Interviewer: What surface of the target does the binder cover?

Designer: A mostly helical one, with hydrophobic patches bordered by charged side chains, on an RNA polymerase ECF-type sigma factor from Bacteroidales. The structures are models, so every effect on binding is a prediction rather than a measurement.

Interviewer: The target sequence is: MEDLEREMLLIAQGNELAFNSFMNRYMDGLYYHSYGILYNKEMAEEIVSDVFLEVWKNRKKIVEVENMKAWLNTLVYRKSISYLRKEKKRHLDVSMDEMTQFCFPVTETPADHMISVEEMRSLQLAIEALPPKCKHVFFLAKIERVPYQQIAEMLDISLATVNYHIGFAMTTLKKKLKHG

The 64-residue minibinder starts as: MEDPDDETMQKEIKEFQKDYKERKRKAVGTDFLSTIEGRFLLKAYRILLNDDDDEDEKKKKKKK

In silico complex, binder last:
């Protein structure tokens, strides 16, 4: 905890070893979120690289960040949306390739629940079909457990809008999971 | 001390990413990015299952 605050101060001063430690800490989560939006390995790698560069360029502000995961994930969202707008002509081809490559056979299950390959594919398609802002709010609120009020402030939207996106995502995903 | 320019820092970041992925590949024994989607989907699945339980409780409260 004290080490994290010292790390941020060192990064703000341009310390590259502290920045490497920071990247090691958040790399997994940024890949996780960027892949959740993009469903493309190559795009996710570029987004993660761009996010870390953005952090470095704005390193003097890092000490002001109250929720690092939420801040980084918002950077992922913004860059991912910009990337998708530039690549929308090729969007379908990339998504189909990634689905085929990322289909999980029946070989690995979590400790609590077994999800079938068919259920996983149905859920993957349902999440991919969500509007990107809706996916982003769902990720922050449900997966990262960011307080809804903080999400509203970070995204400059009302709390009612946050609740709308979450309700829409939950209803849509549950409906698809029951049918698939 | 002079900070690296953006192009130099971007190259350093990409090298760090490459090393990170290789370390994870060796530790996990499979492609790192393939496990990311799996973990995301499994966590989302559990969240959806738990929310179904919450909805049942809300319906019971409504009936009262």
């Amino acid at each position: 905890m004290e080490d994290l605050e010292r790390e941020m101060l060192l990064i703000a001063q341009g310390n590259e070893l502290a920045f490497n430690s920071f990247m090691n800490r958040y790399m997994d989560g940024l890949y996780y979120h960027s892949y959740g939006i993009l469903y493309n390995k190559e795009m996710a790698e570029e987004i993660v690289s761009d996010v870390f560069l953005e952090v470095w360029k704005n390193r003097k502000k890092i000490v002001e960040v109250e929720n690092m995961k939420a801040w980084l994930n918002t950077l992922v969202y913004r860059k991912s949306i910009s990337y998708l707008r530039k690549e929308k002509k090729r969007h379908l081809d990339v998504s189909m390739d990634e689905m085929t490559q990322f289909c999980f056979p029946v070989t690995e299950t979590p400790a609590d629940h077994m999800i079938s390959v068919e259920e996983m594919r149905s859920l993957q398609l349902a999440i991919e079909a969500l509007p990107p802002k809706c996916k982003h709010v769902f990720f922050l609120a449900k997966i990262e457990r960011v307080p809804y009020q903080q999400i509203a402030e970070m995204l400059d939207i009302s709390l009612a809008t946050v609740n709308y996106h979450i309700g829409f995502a939950m209803t849509t995903l549950k409906k698809k999971l029951k049918h698939g | 001390m002079e900070d690296p320019d953006d192009e130099t820092m971007q190259k350093e970041i990409k090298e760090f990413q490459k090393d990170y992925k290789e370390r994870k590949r060796k530790a996990v024994g499979t492609d790192f990015l393939s496990t990311i989607e799996g973990r995301f989907l499994l966590k989302a699945y559990r969240i959806l299952l738990n929310d179904d339980d919450d909805e049942d409780e809300k319906k019971k409260k409504k009936k009262k």

What does E37I+L48V do?

Designer: It is predicted to stabilize the complex. On the binder's second helix, Ile37 meets target Tyr32, where glutamate met Tyr35. Val48 keeps leucine's contacts with target Met170, Leu173 and Leu177 and adds Lys174. Better nonpolar packing may be the reason, though neither substitution is isolated. This becomes the working design.

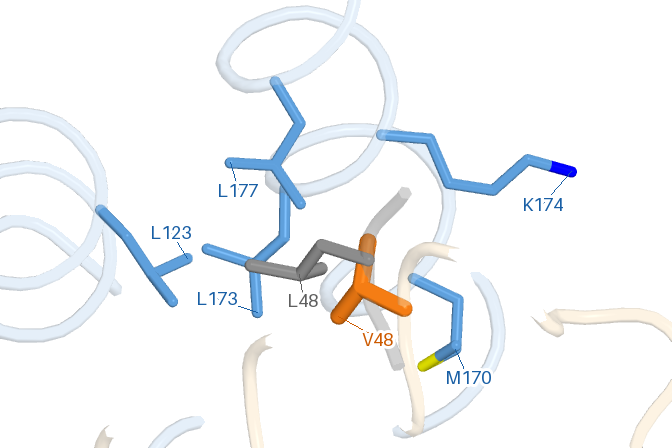
L48V beside target Met170, Leu173, Lys174 and Leu177, with the old side chain gray, the new one orange and target residues blue. These views use one predicted model apiece and draw its polar contacts as dashes; the text goes by what most predictions agree on, which may be fewer bonds.

Interviewer: And F16T+K24Y, in the first helix?

Designer: That candidate is predicted to bind far worse. Phe16 spans target Asn20, Met23, Asn24 and Met27, while threonine only hydrogen-bonds to Asn20 and touches Met23. Tyr24 replaces a salt bridge to target Asp28 with a hydrogen bond and packing. Lost hydrophobic coverage and lost charge pairing could both contribute.

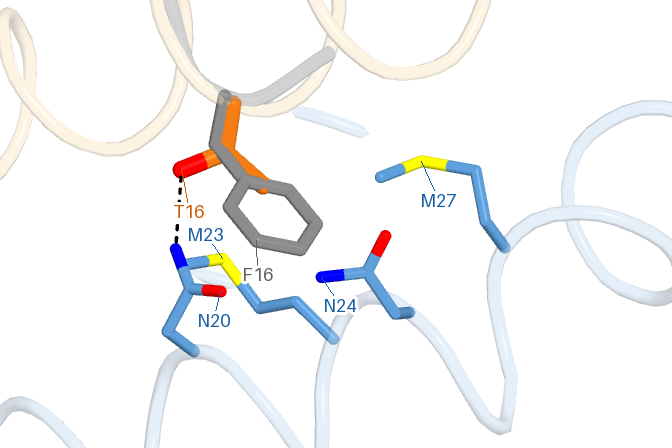
F16T with target Asn20, Met23, Asn24 and Met27.

Interviewer: What about I36L+E55T?

Designer: Predicted binding is about the same, so the working design stays. Leu36 retains target Asp28 and Tyr31, although it and binder Ile37 lose target Tyr32. Position 55, in the third helix, makes no lasting contact with either side chain.

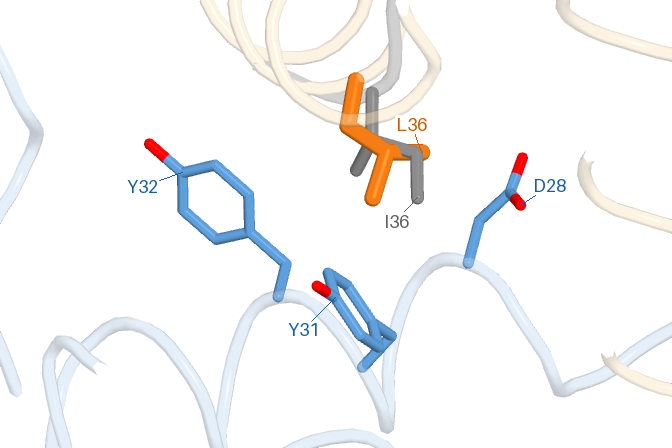
I36L with target Asp28, Tyr31 and Tyr32.

Interviewer: How does D3T+Q17R fare?

Designer: It is predicted to destabilize the complex. In the binder's opening loop, Thr3 gives up a salt bridge to target Arg59 and lies against Gly14 and Trp56. Arg17 keeps glutamine's contact with target Met27 and hydrogen bond to the Glu45 backbone, adding one to Ser49, which binder Lys14 stops touching. These trades don't reveal which substitution costs more.

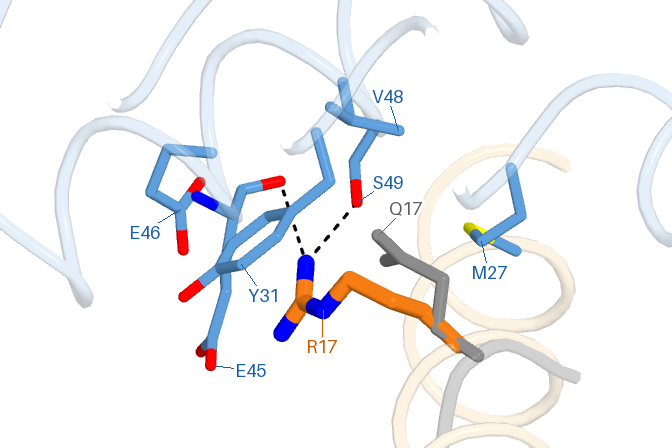
Q17R with target Met27, Glu45 and Ser49.

Interviewer: What happens with I37S+G38K?

Designer: Predicted stability hardly changes. Ser37 only grazes target Tyr32, which isoleucine rested against, while Lys38 reaches target Thr109 and Pro110, a loop that glycine scarcely met. The effects may offset each other, or position 37 may matter little. Neither is kept.

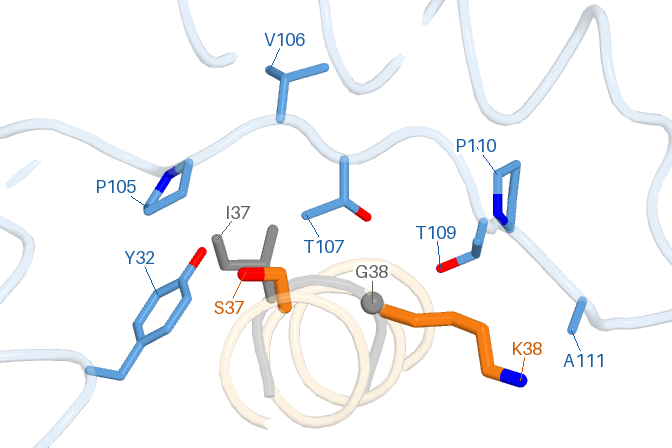
I37S+G38K with target Tyr32, Pro105, Thr109 and Pro110.

Interviewer: And I13Q+L42V?

Designer: This candidate is predicted to bind far worse, and its placement is too uncertain to describe new contacts. In the working design, Ile13 sits among target Phe19, Met23, Ser49, Phe52 and Leu53, and Leu42 touches target Met120. A polar amide in that largely oily pocket is a plausible cause, but shortening residue 42 may contribute.

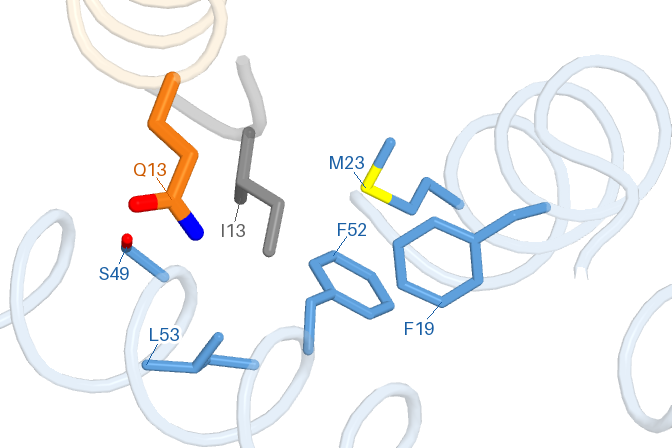
I13Q, laid onto the earlier design's pose, with target Phe19, Met23, Phe52 and Leu53.

Interviewer: What comes of I37Y+Y45F?

Designer: The pair is predicted to destabilize the complex. Tyr37 keeps target Tyr32 and adds Phe104 and Pro105. Phe45 still lies against target Ile115, Met120, Leu123 and Leu177, but without a hydroxyl it loses the hydrogen bond to Glu119. That loss may outweigh the extra packing, unless the larger residue 37 is itself unfavorable.

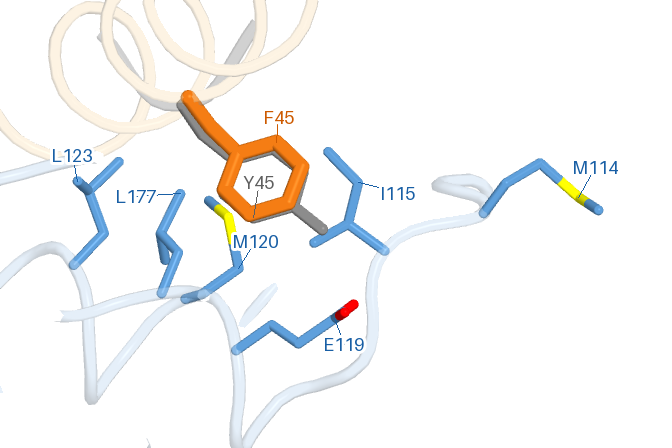
Y45F with target Ile115, Glu119, Met120, Leu123 and Leu177.

Interviewer: How about D31S+L42Y?

Designer: It is predicted to bind about as well, and isn't adopted. Binder loop residue 31 loses only a glancing contact with target Lys41. Residue 42 moves from target Met120 to Ile115, perhaps an even exchange of hydrophobic partners.

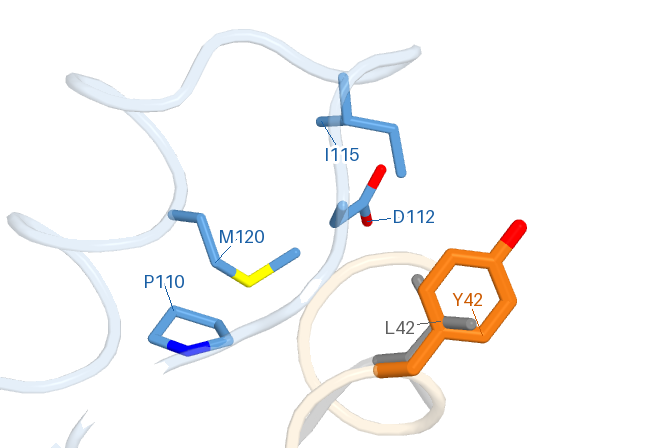
L42Y with target Ile115 and Met120.

Interviewer: And D31K+L33I?

Designer: Here the design is predicted to bind far worse, and the contacts don't explain why. Lys31 has no settled partner, and Ile33 touches target Tyr35 and Lys41 just as leucine does. Repulsion from target Lys41, or a beta-branched residue fitting the helix poorly, are only possibilities.

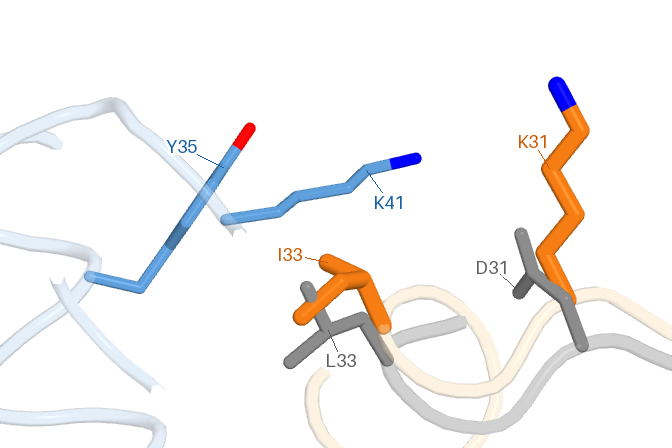
D31K+L33I with target Tyr35 and Lys41.

Interviewer: What does D3I+F16I do?

Designer: It leaves predicted binding roughly level, so nothing is carried forward. Ile3 trades the salt bridge with target Arg59 for contact with Gly14, suggesting that bridge is dispensable. Ile16 retains target Asn20 and Met23 but loses Asn24 and Met27. Set beside the threonine candidate, this hints that hydrophobicity matters more than a ring, although the accompanying substitutions differ.

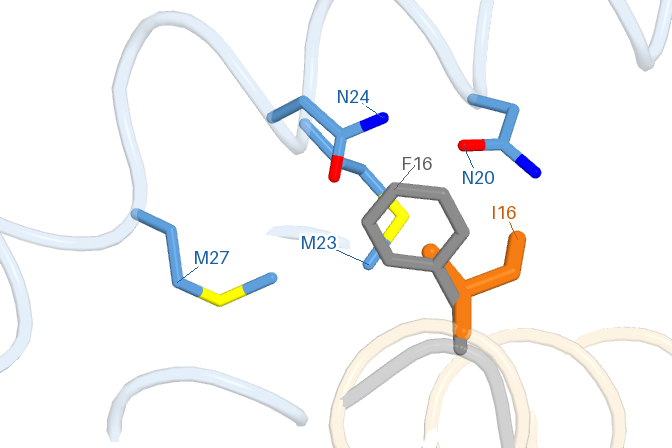
F16I with target Asn20, Met23, Asn24 and Met27.

Interviewer: What about A44D+R46Y?

Designer: It is predicted to destabilize the complex greatly. Ala44 rests against target Phe138, whereas aspartate forms a salt bridge with target Arg145. Tyr46 loses arginine's faint contact with target Asp112. The binder also shifts, taking its Phe32 off target Tyr31 and its Leu33 off target Tyr35 and Lys41. A charge probably fits badly in alanine's nonpolar site.

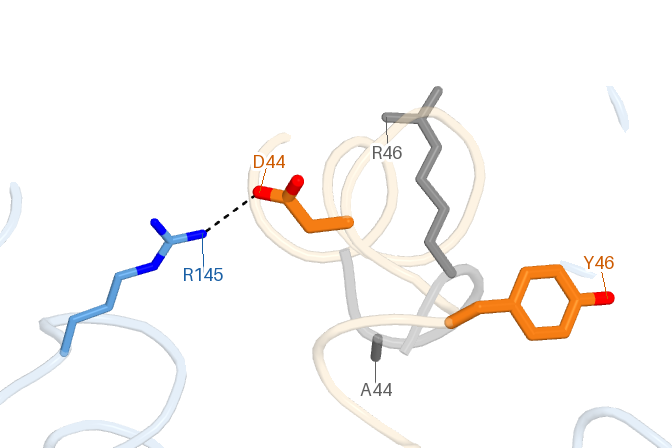
A44D+R46Y with target Arg145, the old binder laid onto the new pose.

Interviewer: And K21M+F32Y?

Designer: This candidate is predicted to bind better. Met21 gives up lysine's salt bridge to target Glu45 but still touches it, and adds target Tyr31. The binder's Tyr32 keeps phenylalanine's contact with target Tyr31 and gains packing and a hydrogen bond with Asp28. Covering the aromatic ring while satisfying the nearby acid may explain the gain. Both substitutions join the working design.

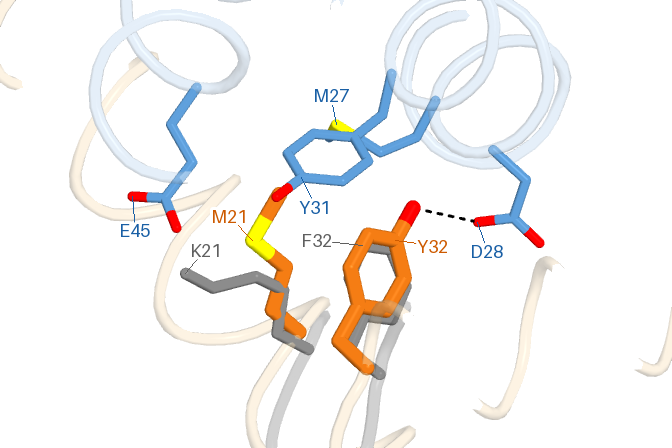
K21M+F32Y with target Asp28, Tyr31 and Glu45.

Interviewer: How does I36L+G38R fare?

Designer: It is predicted to bind worse. Leu36 keeps target Asp28 and Tyr32 but loses Tyr31, and Arg38 merely brushes target Thr109, where glycine had no stable contact. Binder Lys24 also loses its salt bridge to target Asp28. Since I36L was tolerated earlier, the arginine or the combination may be responsible.

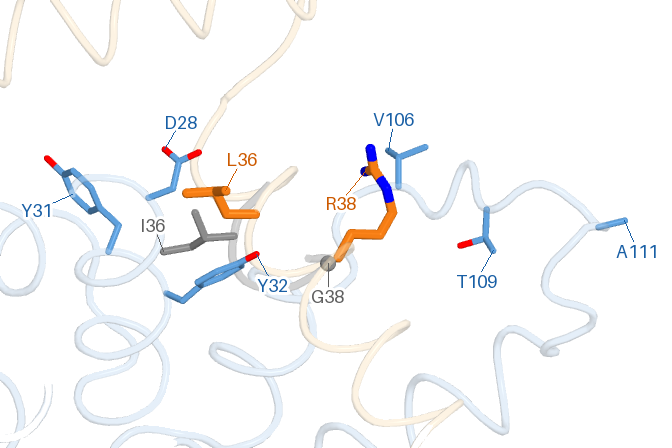
I36L+G38R with target Asp28, Tyr31, Tyr32 and Thr109.

Interviewer: What happens with Q17R+F40Y?

Designer: No real change in stability is predicted, and the working design stands. Arg17 adds a salt bridge to target Glu45 and a hydrogen bond to Ser49. Tyr40 keeps phenylalanine's contacts with target Asp28, Gly29, Tyr32 and Ile143, adding Phe139 and a hydrogen bond to the Gly29 backbone. The new polar bonds may only repay the cost of shedding water.

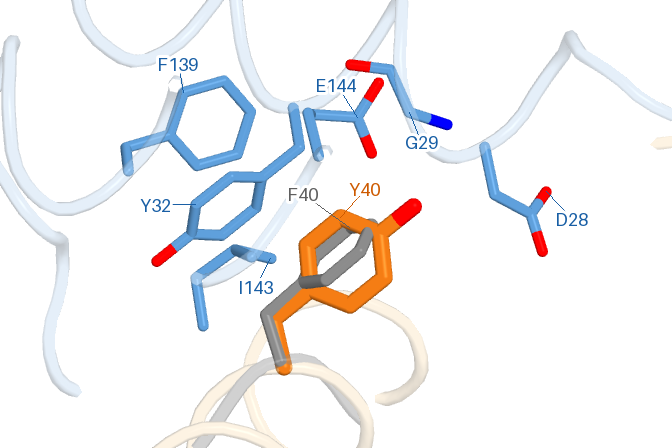
F40Y with target Gly29, Tyr32, Phe139 and Ile143.

Interviewer: And I36L+F40Y?

Designer: Predicted binding is again similar, so neither is kept. Leu36 touches the same target residues as isoleucine. Tyr40 hydrogen-bonds to the target's Gly29 backbone but leaves Asp28. Binder Lys24 loses its salt bridge here too, so that loss alone is unlikely to explain the I36L+G38R result.

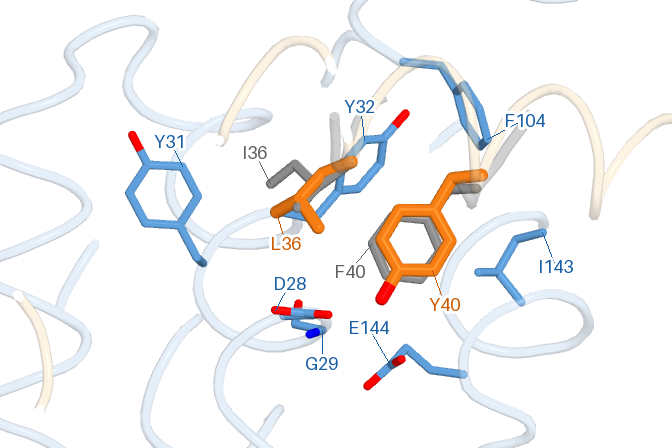
I36L+F40Y with target Asp28, Gly29, Tyr31, Tyr32 and Ile143.

Interviewer: What about L33K+I36A?

Designer: Together they are predicted to destabilize the complex severely. Lys33 leaves target Tyr35 for Tyr31 and gains a salt bridge to Glu45. Ala36 loses target Asp28 and Tyr31 and hardly reaches Tyr32, while binder Phe40 loses target Asp28 and Gly29. The new charge pair apparently cannot replace hydrophobic bulk over these tyrosines.

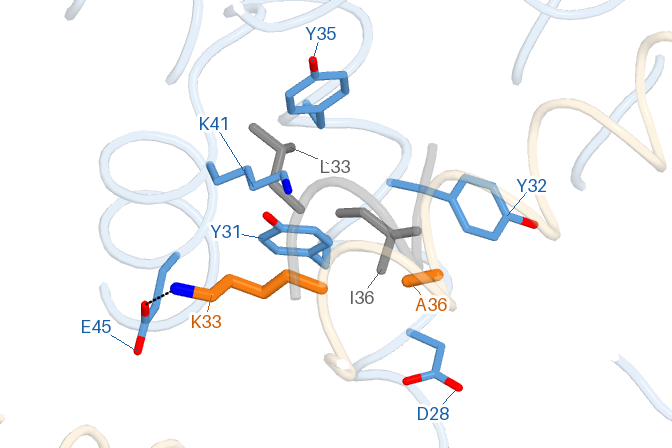
L33K+I36A with target Asp28, Tyr31, Tyr32, Tyr35 and Glu45.

Interviewer: Which design comes out best overall?

Designer: The one carrying K21M+F32Y+E37I+L48V. It is predicted to bind far better than the start, with a confidently modeled interface.

Its sequence is: MEDPDDETMQKEIKEFQKDYMERKRKAVGTDYLSTIIGRFLLKAYRIVLNDDDDEDEKKKKKKK

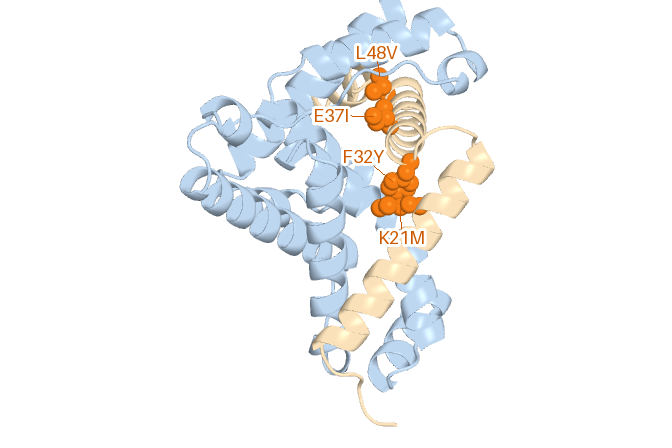
The whole final complex, with the target pale blue, the binder pale orange and the side chains of K21M+F32Y+E37I+L48V as orange spheres.

Interviewer: So what does this target want from a binder?

Designer: The predictions favor hydrophobic faces on two helices, though paired substitutions leave each position's role an inference. On the binder's first helix, that means Ile13 in the pocket around target Phe19 and Phe52, and a sizable nonpolar residue at 16. Over the target's tyrosines, they favor binder Met21, Tyr32 with its hydrogen bond to target Asp28, Leu33, isoleucine or leucine at 36, and an aromatic ring at 40. Farther along the second helix, they favor small nonpolar Ala44, Tyr45 with its hydroxyl on target Glu119, and Val48.

Binder positions 3, 37, 42 and 55 appear more tolerant. The predictions argue against polar residues at 13 and 16, charge at 44, and stripping hydrophobic bulk from 33 and 36. An extra salt bridge or hydrogen bond does not reliably improve predicted binding, especially when nonpolar packing is lost along the way.